The binder, an antibody Fv, covers a patch of short helices, strand and loops on a DUF952 domain-containing protein from Cyanophyceae, a surface that mixes leucines and aromatic rings with acidic side chains. No experiment underlies what follows: structures and binding outcomes alike are computed predictions.

Target sequence: MQIVFHIVARKETENRKSRAYYEPSSLLTEGFIHCSYLHQVCRVANLFYQGQTDLLLMEIDKTKIGCQVIDEDLYDSGETFPHVYGKIPWYAVIAVHEFPTNEDGTFNLPSSVVAK

Starting design: VH: EVQLVESGGDLVKPGGSLKLSCAASGFTLDKYIMSWVRQTPDKRLEWVATIGAFGALIYYPDTVKGRFTISRDNAKNTLYLQMSSLKSEDTAMYYCTRFDFRGLSRTNGIDYWGQGTSVTVSS VL: NIMMTQSPSSLAVSAGEKVTMNCKSSQSLWHMYLRKYLLAWYQQKPGQSPKLLIYWASTRASGVPDRFTGSGSGTDFTLTISSVQTEDLAVYYCHQMAYFVPLTFGGGTKLEIK

The predicted pose of the binder on its target:
Amino acid sequence: MQIVFHIVARKETENRKSRAYYEPSSLLTEGFIHCSYLHQVCRVANLFYQGQTDLLLMEIDKTKIGCQVIDEDLYDSGETFPHVYGKIPWYAVIAVHEFPTNEDGTFNLPSSVVAK
Amino acid sequence: EVQLVESGGDLVKPGGSLKLSCAASGFTLDKYIMSWVRQTPDKRLEWVATIGAFGALIYYPDTVKGRFTISRDNAKNTLYLQMSSLKSEDTAMYYCTRFDFRGLSRTNGIDYWGQGTSVTVSS
Amino acid sequence: NIMMTQSPSSLAVSAGEKVTMNCKSSQSLWHMYLRKYLLAWYQQKPGQSPKLLIYWASTRASGVPDRFTGSGSGTDFTLTISSVQTEDLAVYYCHQMAYFVPLTFGGGTKLEIK
């Protein structure tokens, strides 16, 4: 299975119909798009997105990304994450899931992802 | 030791073309974000072009977009700037720059500048 | 785009004097993973290319004398030279790395020694 996930604010997806590529601001601040494998999603969400609302979880076919995807640990987290070194074509995005925030500000995997 | 050596600067008439080269030694280009930065006669520093790590991200300011092309040849460890449709406002010293941009102990700055190559666009 | 503003544009002092120059950014330069402000200072001596002097707002690059001190936070940063030497004659530039595209530099502060 060659699936990676990306946590994103809804507003970052609103130009999908007018653009061929997903091009978030992290490309300009970090030089890559941070993604997660399935088992990493909630840990990332709970560490870095606590209390944030109106988030989506993008499910991406890694094989269709086209640019370099490198598993690396740039910030000494103790594990590697898939980093996408370029824009992601929207046709590589298999699904976009609602990613609701629990009352305590934490996250669980959406039922639409767990059902797989 | 890390070195960046630019070449290809010249006197050229408006509308002309030049190709600048930056030979890198002491490191391999492909892991680094590389840019061209120019210094105009009034000593201001201006960004010209950036190529991201592993080559997929390429960016230009509007002032040069469509006229300049950044590229690199990892086998020759060399960065290029192809300039066309040159204008008098392109007159500057052109620097090749390396960003130290990875990991926790990096400077997050331009840790190496080349010596520069001078471009003069004049009738 | 993050705009960078330096002041003063030039100053002249006698050797041994203390010098302070300022740099402001139009937005915060904080990086939450590194827990650092991503501001650099460069020194450009006459006839030379710029050299990295200070990074992460306050960390001296290798070989930079102790008389150079970077400070500041948020959007307001300073470079201080505690006892200016004649070899410190240069233009000093600040530079933000919160966004590596576009690169934005301050306009420079020219330091002259009387």

Binder residues carry H: or L: for the heavy or light chain, and target residues have no prefix. Numbering is sequential along each chain and follows no antibody scheme. Each variant is built on, and compared with, the baseline, the best design up to that point.

By the model's reckoning, the variant combining H:Ala56Val and H:Tyr59Lys in CDR-H2 is a weaker binder than the baseline. Valine, like alanine, only grazes Tyr85 and Gly86. H:Tyr59 rests against Leu28, whereas lysine finds no lasting partner, and H:Leu57 also leaves Gly86. Taking a ring away from a leucine is a plausible cost, although the edits are not tested separately.

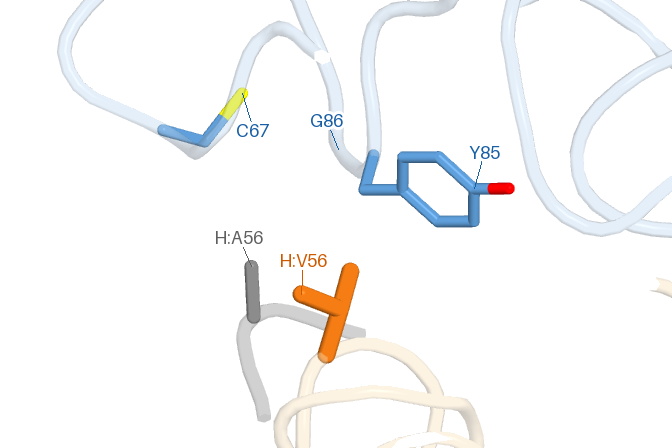
H:Ala56Val near target Cys67, Tyr85 and Gly86, with the old side chain in gray, the new in orange and the target's residues in blue. Only one of the repeated predictions is pictured each time, with dashes for its possible hydrogen bonds; some don't hold up in repeat predictions, and the text doesn't count them.

With H:Arg102Tyr in CDR-H3 and L:Val101Trp in CDR-L3, the predicted bond with the target is far weaker. In the baseline, the arginine forms a salt bridge with Glu72 and a hydrogen bond to Tyr85, while the valine lies against Leu28. The variant cannot be placed reliably. Tyrosine lacks the charge for the bridge and tryptophan may crowd Leu28, so either could be responsible.

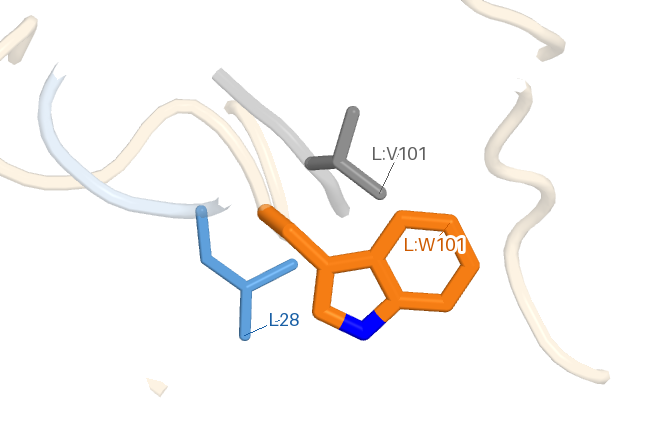
L:Val101Trp beside target Leu28.

Per the model, H:Arg106Phe probably lowers affinity. This CDR-H3 arginine has no persistent contact in the baseline, and the variant's placement is uncertain, so contacts do not explain the loss. A positive charge may simply suit the neighbourhood of Asp73 and Asp76.

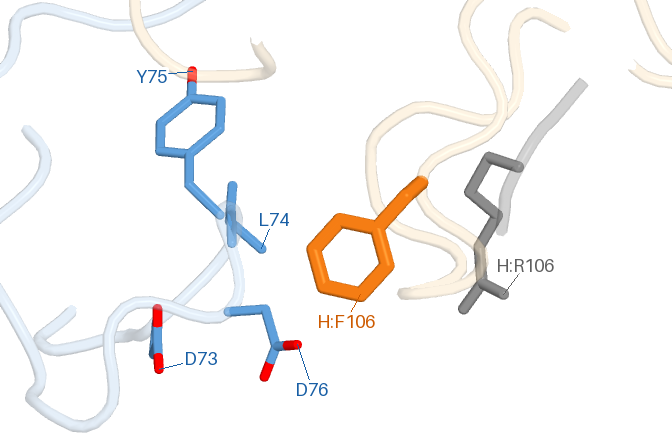
H:Arg106Phe near target Asp73, Leu74, Tyr75 and Asp76.

The expected effect of L:His31Ile, in CDR-L1, is to weaken binding greatly. Histidine hydrogen-bonds to Glu30 and sits against both that residue and Tyr75. No dependable complex emerges with isoleucine, whose hydrocarbon side chain could leave the glutamate covered but without a polar partner.

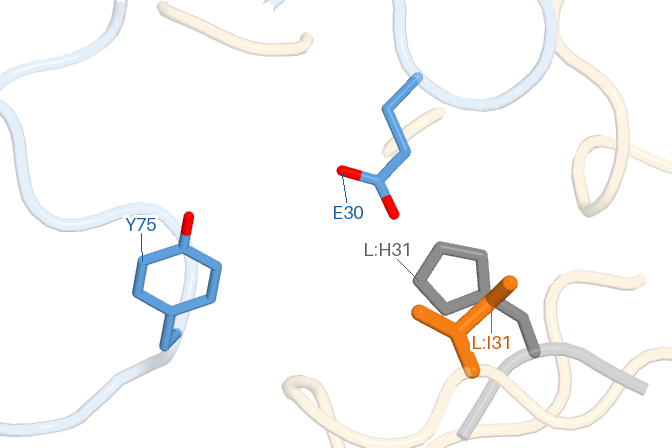
L:His31Ile beside target Glu30 and Tyr75.

Per the model, H:Leu57Arg probably impairs recognition severely. The CDR-H2 leucine nestles against Leu27 and Gly86, and its replacement leaves the binding geometry unresolved. A long, charged side chain seems ill suited to this nonpolar contact, particularly with Lys87 nearby.

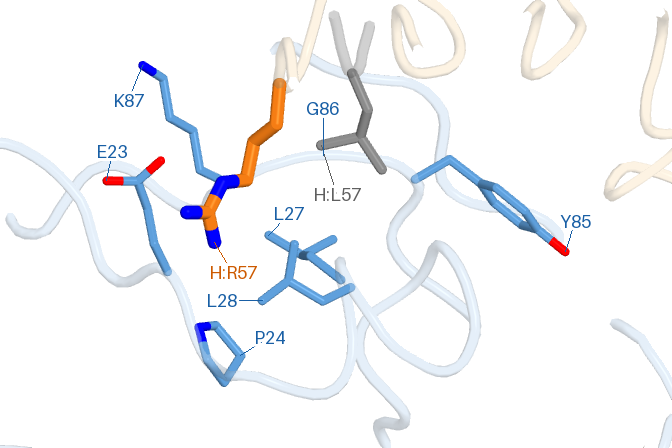
H:Leu57Arg among target Leu27, Leu28, Tyr85, Gly86 and Lys87.

The variant carrying H:Phe101Lys in CDR-H3 and L:Val101Pro is computed to be a much weaker binder. The phenylalanine only brushes Thr29 and Glu30, while the valine packs against Leu28. With no trustworthy structure, the cause stays open: proline removes a backbone NH and could distort CDR-L3, and lysine adds a charge at the interface.

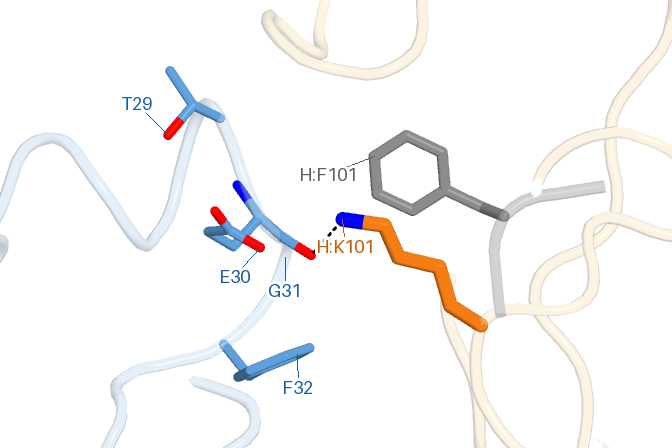
H:Phe101Lys near target Thr29, Glu30, Gly31 and Phe32.

In the L:Ala98Ser variant, the modelled bond is about as strong as in the baseline. Either side chain at this CDR-L3 position makes only glancing contact with Leu28 and Thr29, which may be why a hydroxyl is tolerated. H:Phe101 gains contact with Phe32 to no evident benefit, and the baseline stays unchanged.

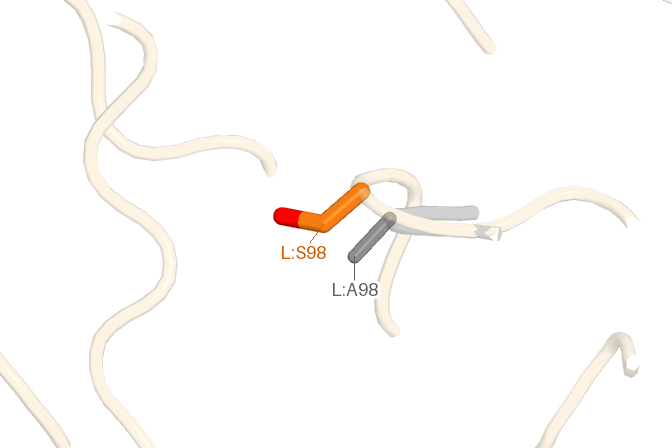
L:Ala98Ser, with no target residue close enough to be drawn.

Per the model, L:His31Asn probably has little effect on affinity. Asparagine keeps the hydrogen bond to Glu30 but gives up histidine's packing against Glu30 and Tyr75, while L:Tyr33 picks up His34. Set beside the isoleucine variant, this suggests that a polar partner for Glu30 matters more here than the ring. The edit is not carried forward.

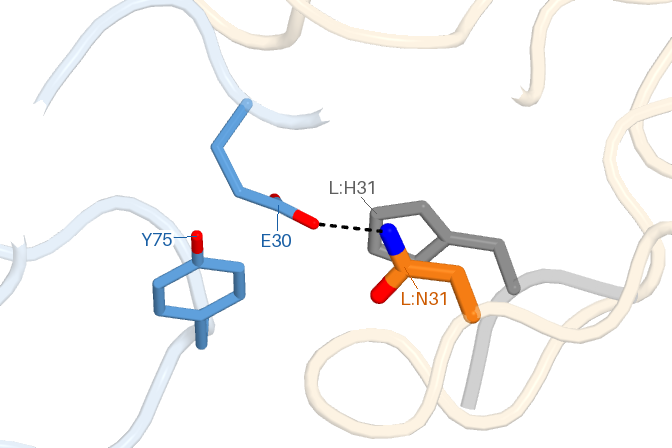
L:His31Asn beside target Glu30 and Tyr75.

Together, H:Phe54Leu and H:Leu57Tyr are predicted to weaken binding sharply. In the baseline, the phenylalanine of CDR-H2 spreads across Gln68, Ile70 and Tyr85, and the leucine meets Leu27 and Gly86. The model settles on no arrangement for the variant. Leucine may cover too little at position 54, or tyrosine may be too large at 57, as arginine may have been.

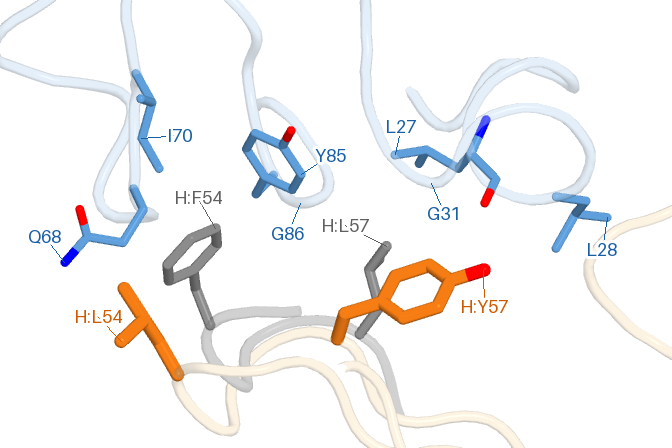
H:Leu57Tyr and H:Phe54Leu laid onto the earlier design's pose, near target Leu27, Gln68, Ile70, Tyr85 and Gly86.

Per the model, H:Leu104Ile in CDR-H3 with L:Tyr99Asp in CDR-L3 probably impairs recognition. The original leucine touches Tyr75, and the tyrosine covers Leu28 and Thr29. The new contacts are too uncertain to read. Aspartate would replace a broad ring with a charge near both Leu28 and the acidic Glu30, but its share of the loss is unknown.

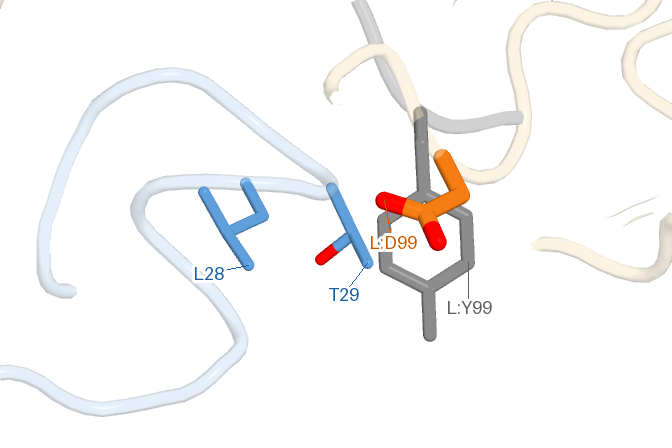
L:Tyr99Asp beside target Leu28 and Thr29.

By the model's reckoning, the H:Ala56Phe and H:Phe101Ser variant is a weaker binder. The new ring merely skims Gln68 and Tyr85, and serine loses the faint contact with Thr29 and Glu30. H:Ala53 comes off Tyr85, while H:Leu57 trades Leu27 and Gly86 for Tyr85. Bulk at position 56 may disturb CDR-H2, a reading that also fits the valine variant, though neither edit appears alone.

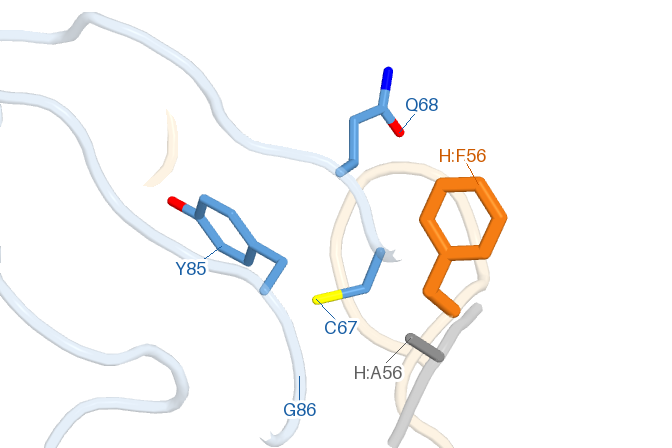
H:Ala56Phe near target Cys67, Gln68, Tyr85 and Gly86.

With H:Phe54Tyr and H:Leu104Gly, the predicted bond is stronger than in the baseline. Tyrosine preserves the aromatic packing on Gln68, Ile70 and Tyr85 and adds a hydroxyl. Glycine abandons the contact with Tyr75, and elsewhere L:Tyr33 gains a hydrogen bond to Tyr49. A more flexible CDR-H3 might let neighbouring loops settle, but neither edit can claim the gain alone. Both enter the baseline.

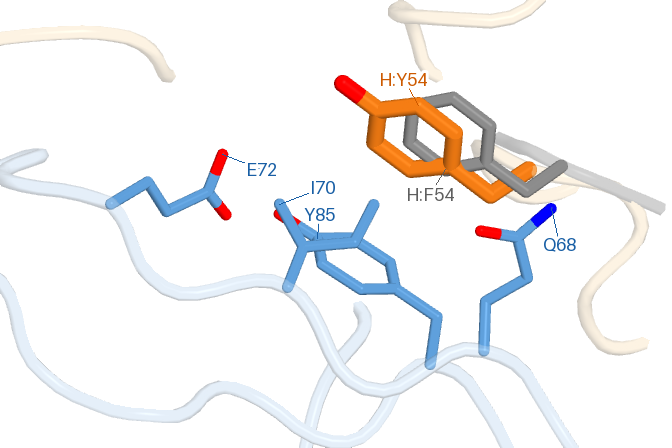
H:Phe54Tyr beside target Gln68, Ile70, Glu72 and Tyr85.

The computed effect of L:Leu34Ala in CDR-L1 with L:Tyr99Ser is to weaken binding. Alanine still reaches Tyr75, as leucine does, but serine scarcely meets Leu28 and Thr29. As with aspartate, losing the ring at position 99 is a likely cost, although the smaller residue at 34 may contribute.

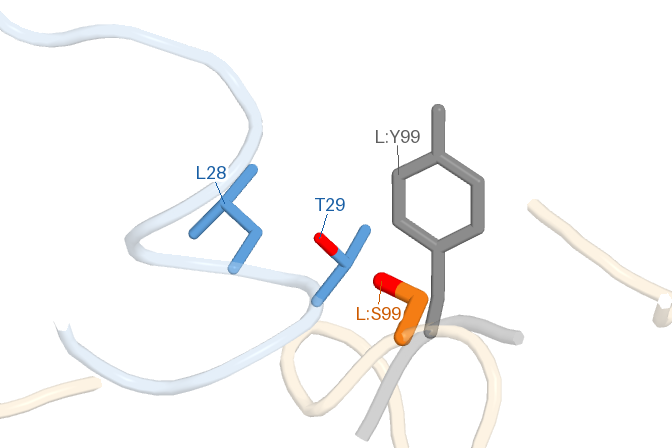
L:Tyr99Ser near target Leu28 and Thr29.

Per the model, L:Phe100Ile in CDR-L3 probably boosts affinity. Phenylalanine lies along the stretch from Leu27 to Gly31 and makes a backbone-to-backbone hydrogen bond with Leu28. Isoleucine loses that packing but keeps the bond, L:Val101 adds its own backbone bond to Leu28, and H:Phe101 comes to rest on Tyr85. The smaller side chain may let the two main chains pair more closely. This edit joins the baseline.

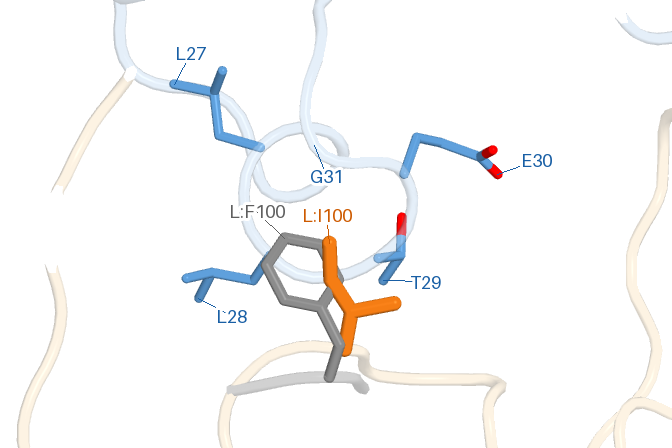
L:Phe100Ile beside target Leu27, Leu28, Thr29, Glu30 and Gly31.

H:Ile33Val in CDR-H1, combined with L:Val101Ile, probably impairs recognition in the model. The shorter heavy-chain residue loses its light touch on Glu30 and Gly31, while the longer light-chain residue keeps both the backbone bond and the packing with Leu28. H:Phe101 leaves Tyr85, and L:His31 gains contact with Tyr75. These small shifts offer no clear explanation.

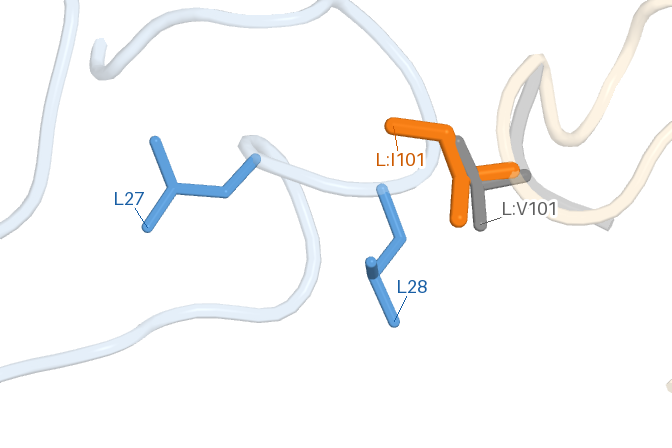
L:Val101Ile beside target Leu27 and Leu28.

By the model's reckoning, the variant with H:Phe101Asp and H:Gly109Ala, both in CDR-H3, is a stronger binder. Phenylalanine by now packs against Phe32, Leu74 and Tyr85, whereas aspartate only grazes Leu74, and position 109 has no stable contact before or after. However, H:Arg102 recovers its hydrogen bond to Tyr85, and L:Ile100 settles against Leu28 and Thr29. The benefit may be indirect, through the shape of the loop. Removing the ring is no general recipe, since lysine and serine here, paired with other edits, accompany predicted losses. Both edits are kept.

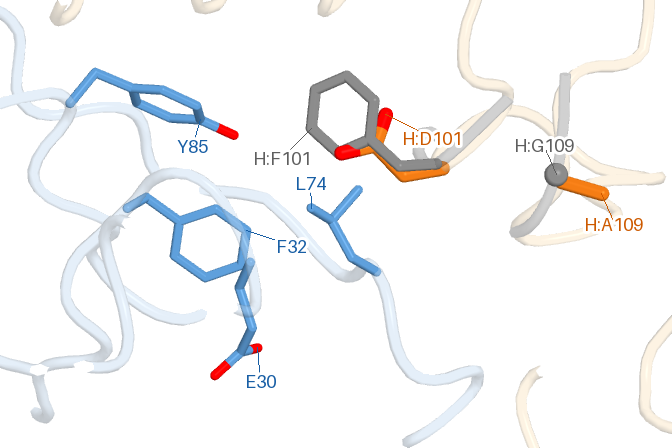
H:Phe101Asp and H:Gly109Ala, shown with target Glu30, Phe32, Leu74 and Tyr85.

This design is the best overall, with a confidently modelled interface and predicted binding far stronger than at the start. It carries H:Phe54Tyr, H:Phe101Asp, H:Leu104Gly, H:Gly109Ala and L:Phe100Ile.

Final design: VH: EVQLVESGGDLVKPGGSLKLSCAASGFTLDKYIMSWVRQTPDKRLEWVATIGAYGALIYYPDTVKGRFTISRDNAKNTLYLQMSSLKSEDTAMYYCTRFDDRGGSRTNAIDYWGQGTSVTVSS VL: NIMMTQSPSSLAVSAGEKVTMNCKSSQSLWHMYLRKYLLAWYQQKPGQSPKLLIYWASTRASGVPDRFTGSGSGTDFTLTISSVQTEDLAVYYCHQMAYIVPLTFGGGTKLEIK

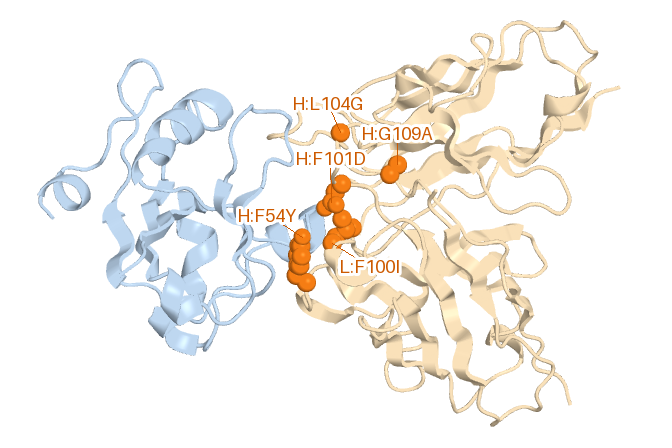
The final complex, with the target in pale blue, the binder in pale orange and side chains that differ from the start as orange spheres.

Around Leu28, the predictions favor backbone hydrogen bonds from L:Ile100 and L:Val101, flanked by the rings of L:Tyr99 and H:Tyr59. Across Gln68, Ile70 and Tyr85 they favor an aromatic residue at H:54, with alanine at H:56 and leucine at H:57, and a positive H:Arg102 to pair with Glu72. CDR-L1 covers Phe48, Tyr49 and Tyr75, notably through L:Tyr33. They also favor a polar residue at L:31, although its bond to Glu30 is not evident in the final complex, and arginine at H:106, which there hydrogen-bonds to the backbone of Leu74.

The clearest changes to avoid, each tested alone, are arginine at H:57, isoleucine at L:31 and phenylalanine at H:106. Paired edits argue more tentatively against enlarging H:56, replacing H:Arg102 or L:Val101, and removing the rings at H:54, H:59 or L:99. Elsewhere, as L:Phe100Ile shows, the predictions can favor less bulk when hydrogen bonding to the target improves.